Changes to a minibinder against a lipoyl-binding domain-containing protein

The target is a lipoyl-binding domain-containing protein from Bacillales.

Target sequence: MFEEMITSPYNGVIQQVLIKEKTRIYEWEPLFLIKSEAGELLSVKMGVSGEIQSLEVQEGDNVVPGMVLAYVKEELVVSACD

Starting binder sequence: MEERVRRLIKELAAGGSEGYVEAKRQLFRLAMESDEAFRLVVEGVRELAERFDGEYARAFRIFLRRIIEVREAQ

All structures and outcomes below come from comparing computed models of the complex, not from measurement.

1. The first variant changes the starting binder by R29K, R58K and R65H. R29 in helix 2 forms a salt bridge with target E4. In helix 4, R58 pairs with target D61 and hydrogen-bonds to the backbone of target E56, whose side chain pairs with binder R65. When the changes are modeled, the complex is greatly destabilized, and the binder has no reliable placement. Lysine lacks arginine's broad hydrogen-bonding group, and histidine is shorter and mostly neutral, so poorer pairing with the target's acids is a plausible cause. The starting design remains the current lead.

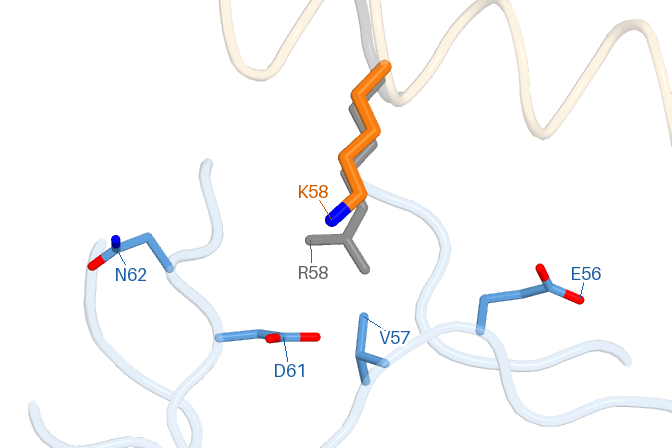
R58K is shown with the old side chain in gray, the new one in orange, and target E56, V57, D61 and N62 in blue. Each close-up shows one of several predicted models, with close polar atoms joined by dashes; a bond that most other predictions lack is treated as absent in the text.

2. E55R, R65Y and R66Q all lie in helix 4. E55 rests against target V64, R65 pairs with target E56, and R66 lies against target E3 and Y71, forming a salt bridge with the former. In the prediction, this combination is highly detrimental and yields no dependable binding arrangement. Neutral residues at 65 and 66 cannot make salt bridges, which may account for the loss, although their effects are not separated from the charge reversal at 55.

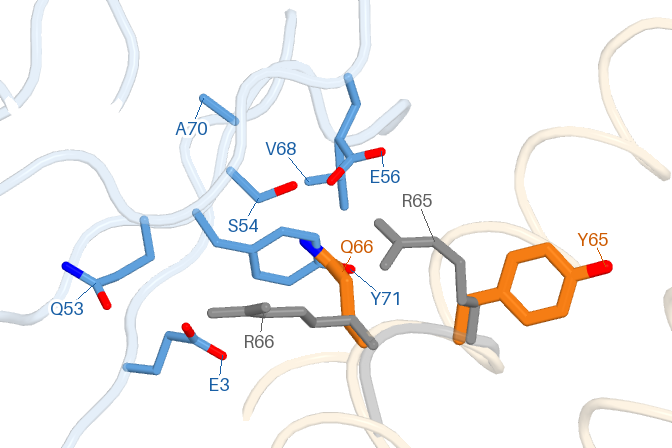
R66Q and R65Y are overlaid on the earlier pose near target E3, E56 and Y71.

3. L12A shortens a helix 1 residue that has no sustained contact with the target. The variant is predicted to perform on par with the current lead and is not kept. A12 likewise stays out of the interface, while binder R25 now also presses against target E4, with no evident benefit.

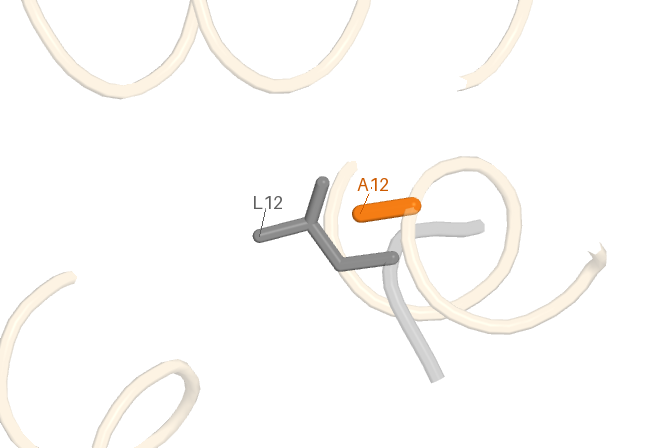
L12A is shown with no target residue close enough to draw.

4. This variant combines V21T and F28Y in helix 2 with I62S in helix 4. V21 touches target T7, F28 lies against target E3 and M5, and I62 meets target E56. The predicted effect is that binding gets neither stronger nor weaker, so the current lead stands. Y28 keeps the contact with target M5 and hydrogen-bonds to target E3, and binder R58 gains contact with target M67. T21 only grazes target T7 and G66, however, and S62 hardly reaches target E56. The new contacts may offset the thinner packing.

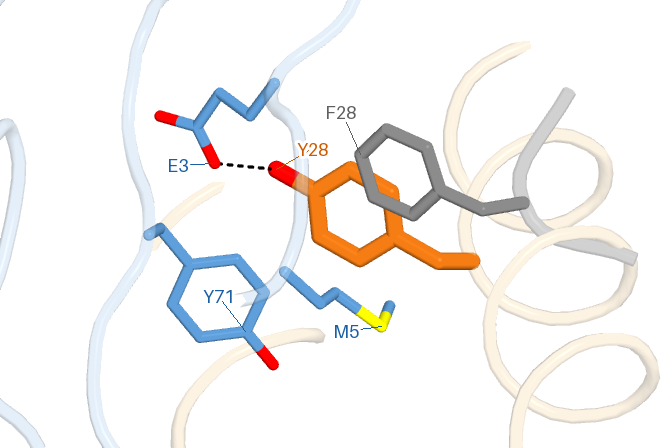
F28Y is shown beside target E3, M5 and Y71.

5. The changes here are R25Y, A59E and R65K. R25 in helix 2 pairs with target E4, while in helix 4 A59 sits against target M67 and R65 pairs with target E56. Set against the current lead, the variant is a much weaker predicted binder, with no well-defined position on the target. Tyrosine removes a charge pair, glutamate puts a larger, charged group against a nonpolar methionine, and lysine alters a salt bridge's geometry. Any of these could contribute.

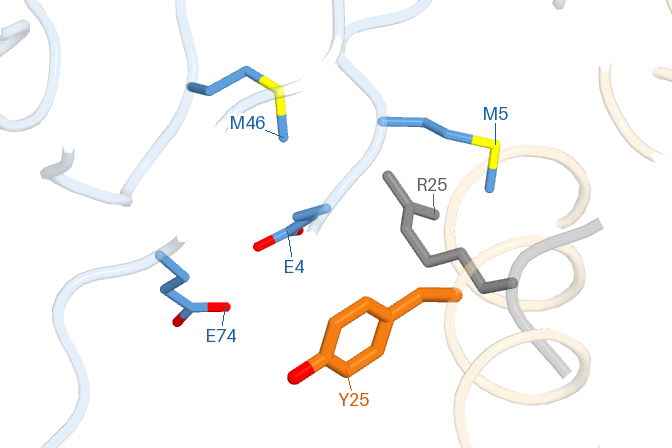
R25Y is shown near target E4, M5, M46 and E74.

6. R66A alone trims the helix 4 arginine that pairs with target E3 and lies against target Y71. When it is modeled, the complex is strongly destabilized, and the binding mode becomes uncertain. Alanine offers neither charge nor reach, which suggests that the interface depends on at least one of these at position 66.

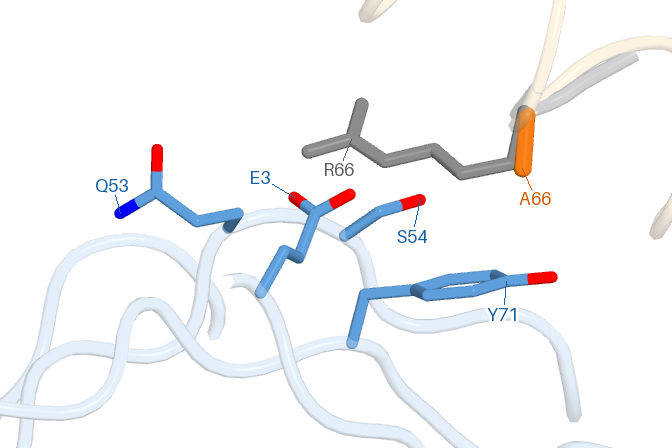
R66A is overlaid on the earlier pose near target E3, Q53, S54 and Y71.

7. R66Q puts a longer, polar residue in place of the same arginine beside target E3 and Y71. The computed verdict is highly detrimental, and no trustworthy placement emerges. Glutamine can donate hydrogen bonds but carries no charge, so polarity and moderate length appear insufficient. This change could by itself account for the loss in variant 2, though that does not clear the others made there.

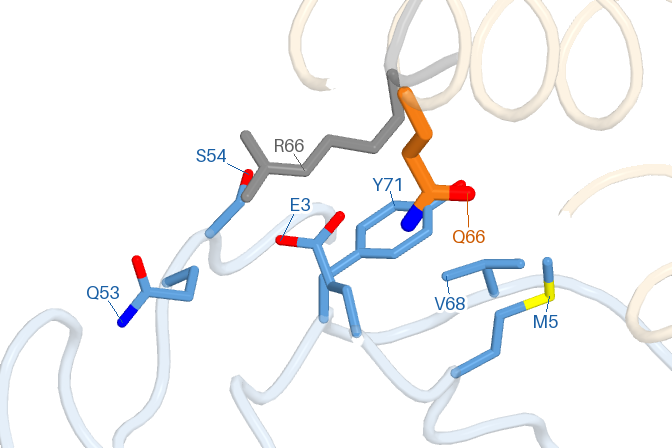
R66Q is overlaid on the earlier pose near target E3, M5 and Y71.

8. R66K exchanges the arginine at target E3 and Y71 for another positive residue. The variant is predicted to perform worse than the current lead, though the drop is smaller than with alanine or glutamine. Its contacts cannot be assigned with confidence. Charge probably supplies part of what is needed, while arginine's flat guanidinium group may be better at engaging the glutamate and the aromatic ring together.

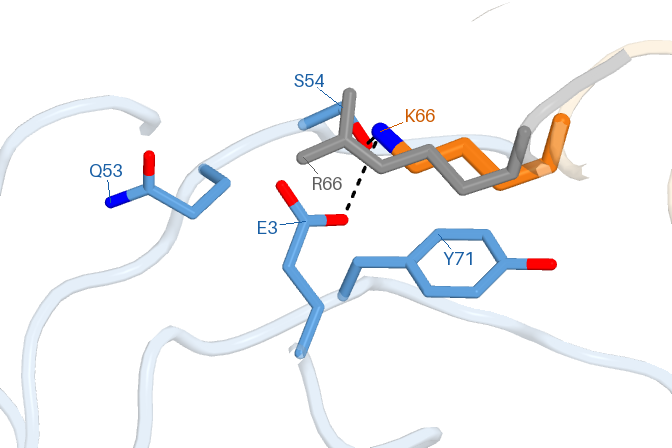
R66K is shown beside target E3, Q53, S54 and Y71.

9. Y20E and R25V in helix 2 are joined by R66F in helix 4. Y20 lies over target G66, R25 pairs with target E4, and R66 engages target E3 and Y71. Binding is expected to get much weaker, and the model does not settle on a complex. Phenylalanine might pack against a tyrosine but cannot replace a salt bridge. Losing the ring at 20 and the charge at 25 may add to the cost.

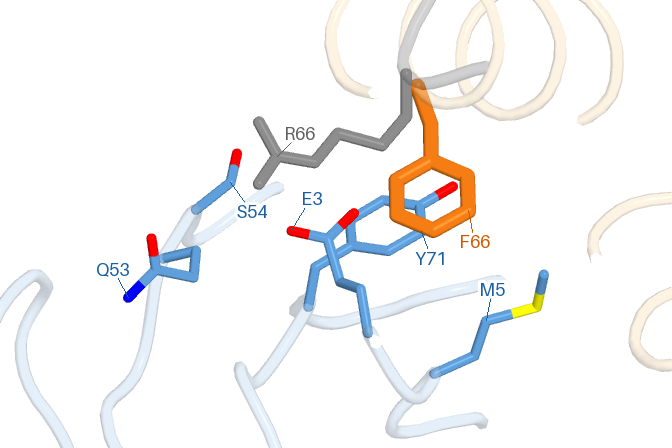
R66F is overlaid on the earlier pose near target E3, M5 and Y71.

10. R25A, I62V and R66Q shorten the binder residues that meet target E4, target E56, and target E3 and Y71, respectively. Compared with the current lead, the variant is a far weaker binder in the prediction, and its orientation is unresolved. R66Q already causes a large loss alone, so this result says little about removing the charge at 25 or trimming the nonpolar side chain at 62.

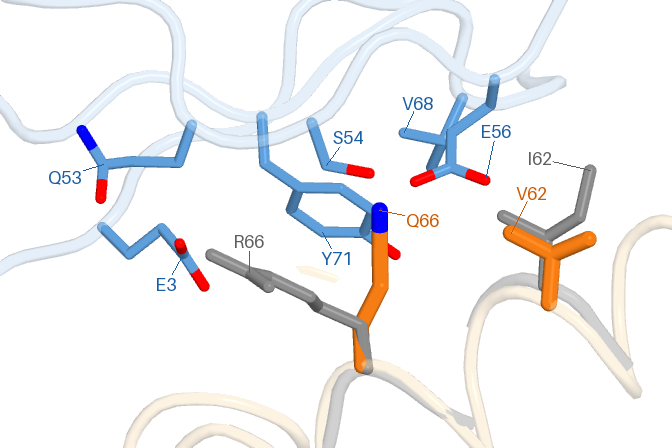
R66Q and I62V are overlaid on the earlier pose near target E3, E56, V68 and Y71.

11. This variant carries V21H, R29N and V70T. In helix 2, V21 contacts target T7 and R29 pairs with target E4, while V70 in helix 4 just brushes target E3. Modeled together, the changes greatly destabilize the complex and leave no reliable view of its contacts. Asparagine cannot keep the salt bridge, and histidine may fit poorly where valine sat. Variant 1 also replaces R29, but neither variant isolates that position.

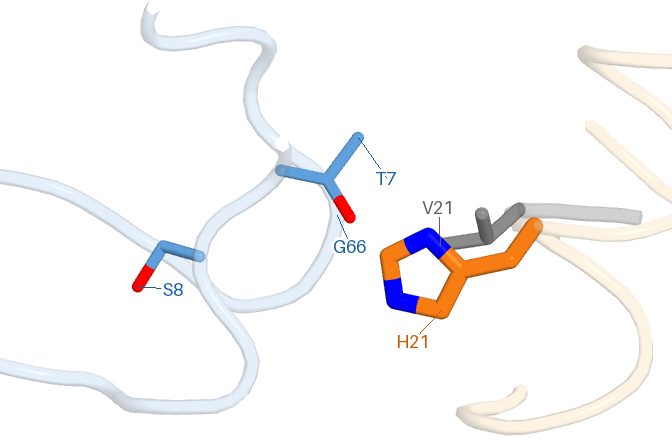
V21H is overlaid on the earlier pose near target T7, S8 and G66.

12. R66E reverses the charge of the residue facing target E3 and Y71. The predicted effect is severely detrimental, with no convincing docked arrangement. Glutamate would be expected to repel target E3, although the neutral replacements suggest that losing the arginine is costly even without repulsion. The starting design is still the current lead.

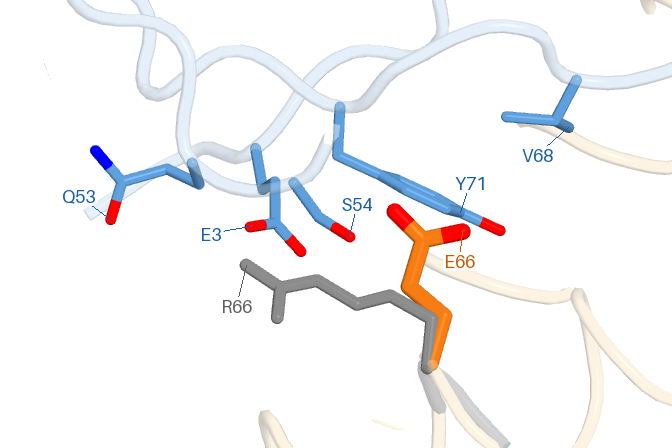
R66E is overlaid on the earlier pose near target E3, S54 and Y71.

13. A14E in helix 1, E18P in the following loop and K24Q in helix 2 are made together. A14 and E18 have no lasting target contact, whereas K24 lies against target M5 and hydrogen-bonds to the backbone of target G66. The variant is predicted to perform better than the current lead and replaces it. Q24 keeps the backbone hydrogen bond, which needs no charge, though packing against target M5 is not seen here. Proline may stiffen the loop, but the gain cannot be assigned to any one change.

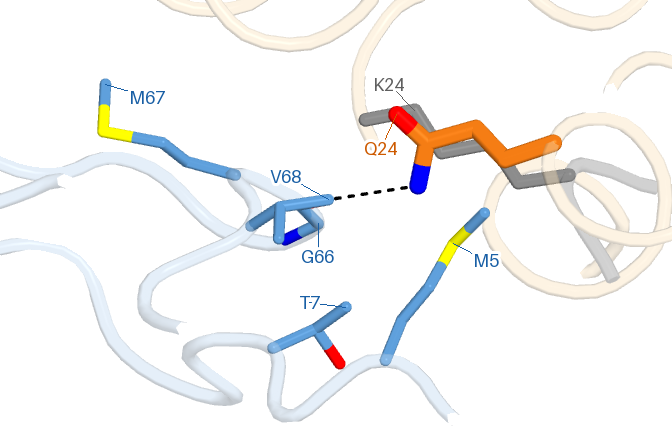
K24Q is shown beside target M5, T7, G66, M67 and V68.

14. F63L replaces a helix 4 aromatic residue that rests on target M5. The predicted effect is that binding gets stronger, and the variant becomes the current lead. L63 only skims target M5 and Y71, but binder F28 now packs against target Y71. The smaller side chain may give the neighboring rings room to meet while keeping the patch nonpolar.

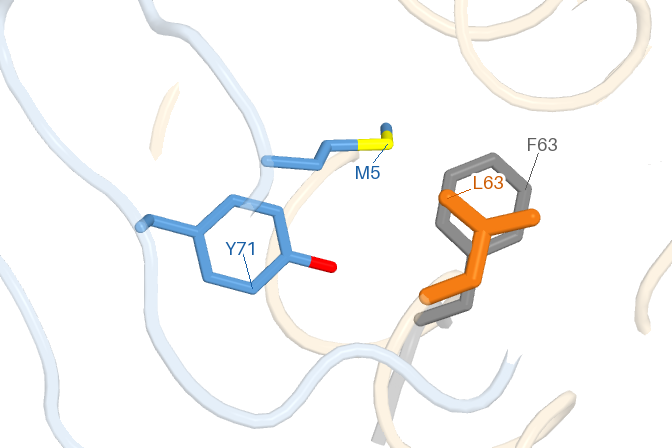
F63L is shown beside target M5 and Y71.

15. S17G in the loop, E33R in helix 2 and E50R in helix 3 alter residues without regular target contacts. Set against the current lead, the variant is a stronger predicted binder, and all three changes carry forward. The new residues also stay clear of the target, but binder Y56 gains a hydrogen bond to the backbone of target P65. A more positive binder may suit this acidic target, or glycine may let the loop adjust. The contacts do not show which change matters.

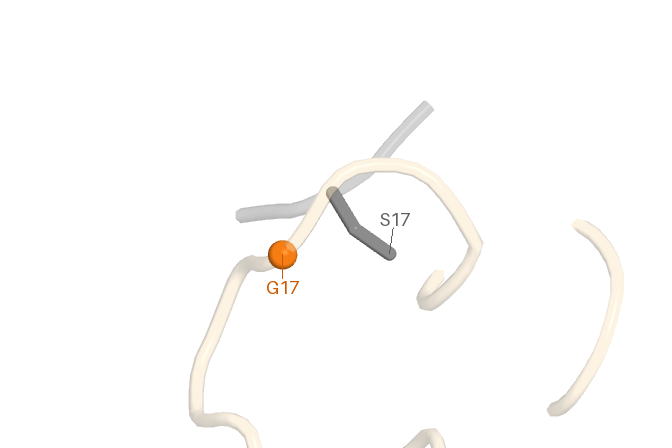
S17G is shown with no target residue near enough to include.

16. E14R reverses the charge introduced in variant 13, at a helix 1 position with no persistent target contact. The computed verdict is beneficial, and this variant becomes the current lead. R14 makes no consistent contact either, so direct interactions do not explain the gain. Longer-range attraction to the acidic target is possible, in which case variant 13 may have improved despite its A14E change.

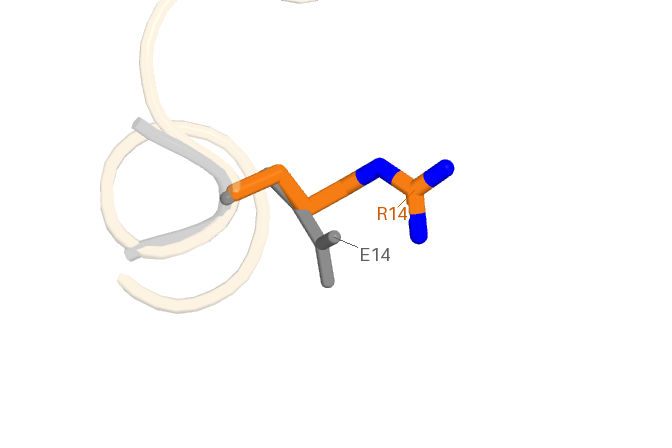
E14R is shown with no target residue within drawing range.

17. Q24F changes a helix 2 residue that, in the current lead, touches target M5 and hydrogen-bonds to the backbone of target G66. The variant is predicted to perform far worse, cannot be placed reliably, and is not kept. Lysine and glutamine can both donate a side-chain hydrogen bond, whereas phenylalanine cannot, and its rigid ring may also crowd the target backbone.

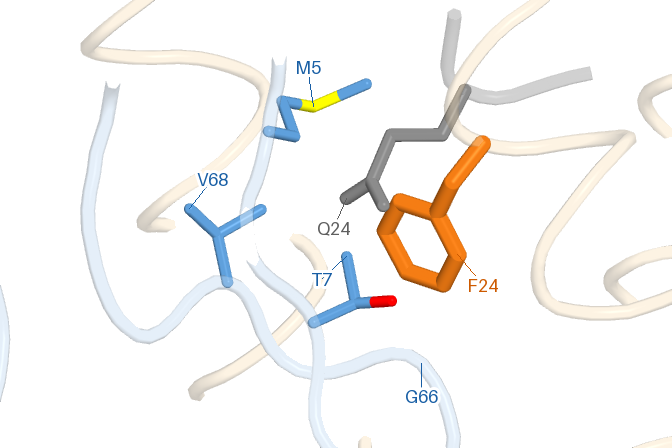
Q24F is shown beside target M5, T7, G66 and V68.

The best design overall is variant 16, which differs from the start by A14R, S17G, E18P, K24Q, E33R, E50R and F63L. It is predicted to bind far better than the starting design, through a confidently modeled interface.

Final binder sequence: MEERVRRLIKELARGGGPGYVEAQRQLFRLAMRSDEAFRLVVEGVRELARRFDGEYARAFRILLRRIIEVREAQ

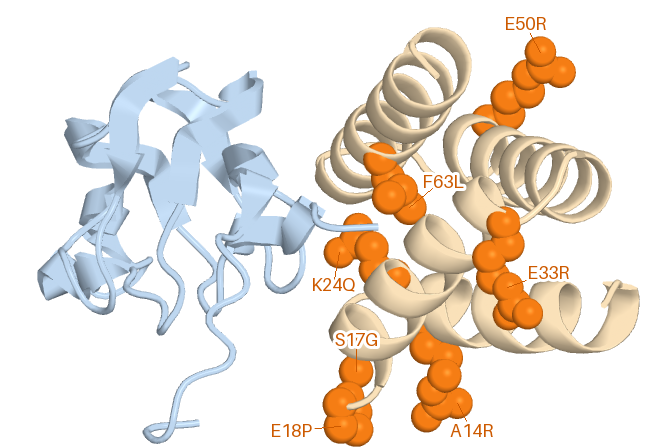
The final complex is shown with the target in pale blue, the binder in pale orange, and side chains that differ from the start as orange spheres.

The predictions favor a binder whose helices 2 and 4 meet the target's acidic residues with arginines. The clearest case is binder R66, against target E3 and Y71, where lysine is worse and alanine, glutamine and glutamate are far worse. Binder R25 and R29 pair with target E4, R58 with target D61, and R65 with target E56, alongside a hydrogen bond to target S54. These arginines are replaced only in combinations, all unfavorable, so their individual importance is less certain.

Among these charge pairs, the favored design covers the target's nonpolar surface. Binder F28 lies on target M5 and Y71, the small A59 on target M67, and I62 on target M67 and V68, while leucine is preferred to phenylalanine at binder position 63. Along the target loop from V64 to G66, binder Y20, E55 and Y56 provide packing, and Y56 and Q24 hydrogen-bond to the target backbone. Position 24 appears to need a flexible hydrogen-bond donor.

Away from the interface, the predictions appear to favor added positive charge, most directly arginine over glutamate at binder position 14. They argue against replacing R66, changing several interface arginines at once, or placing a bulky nonpolar ring at position 24.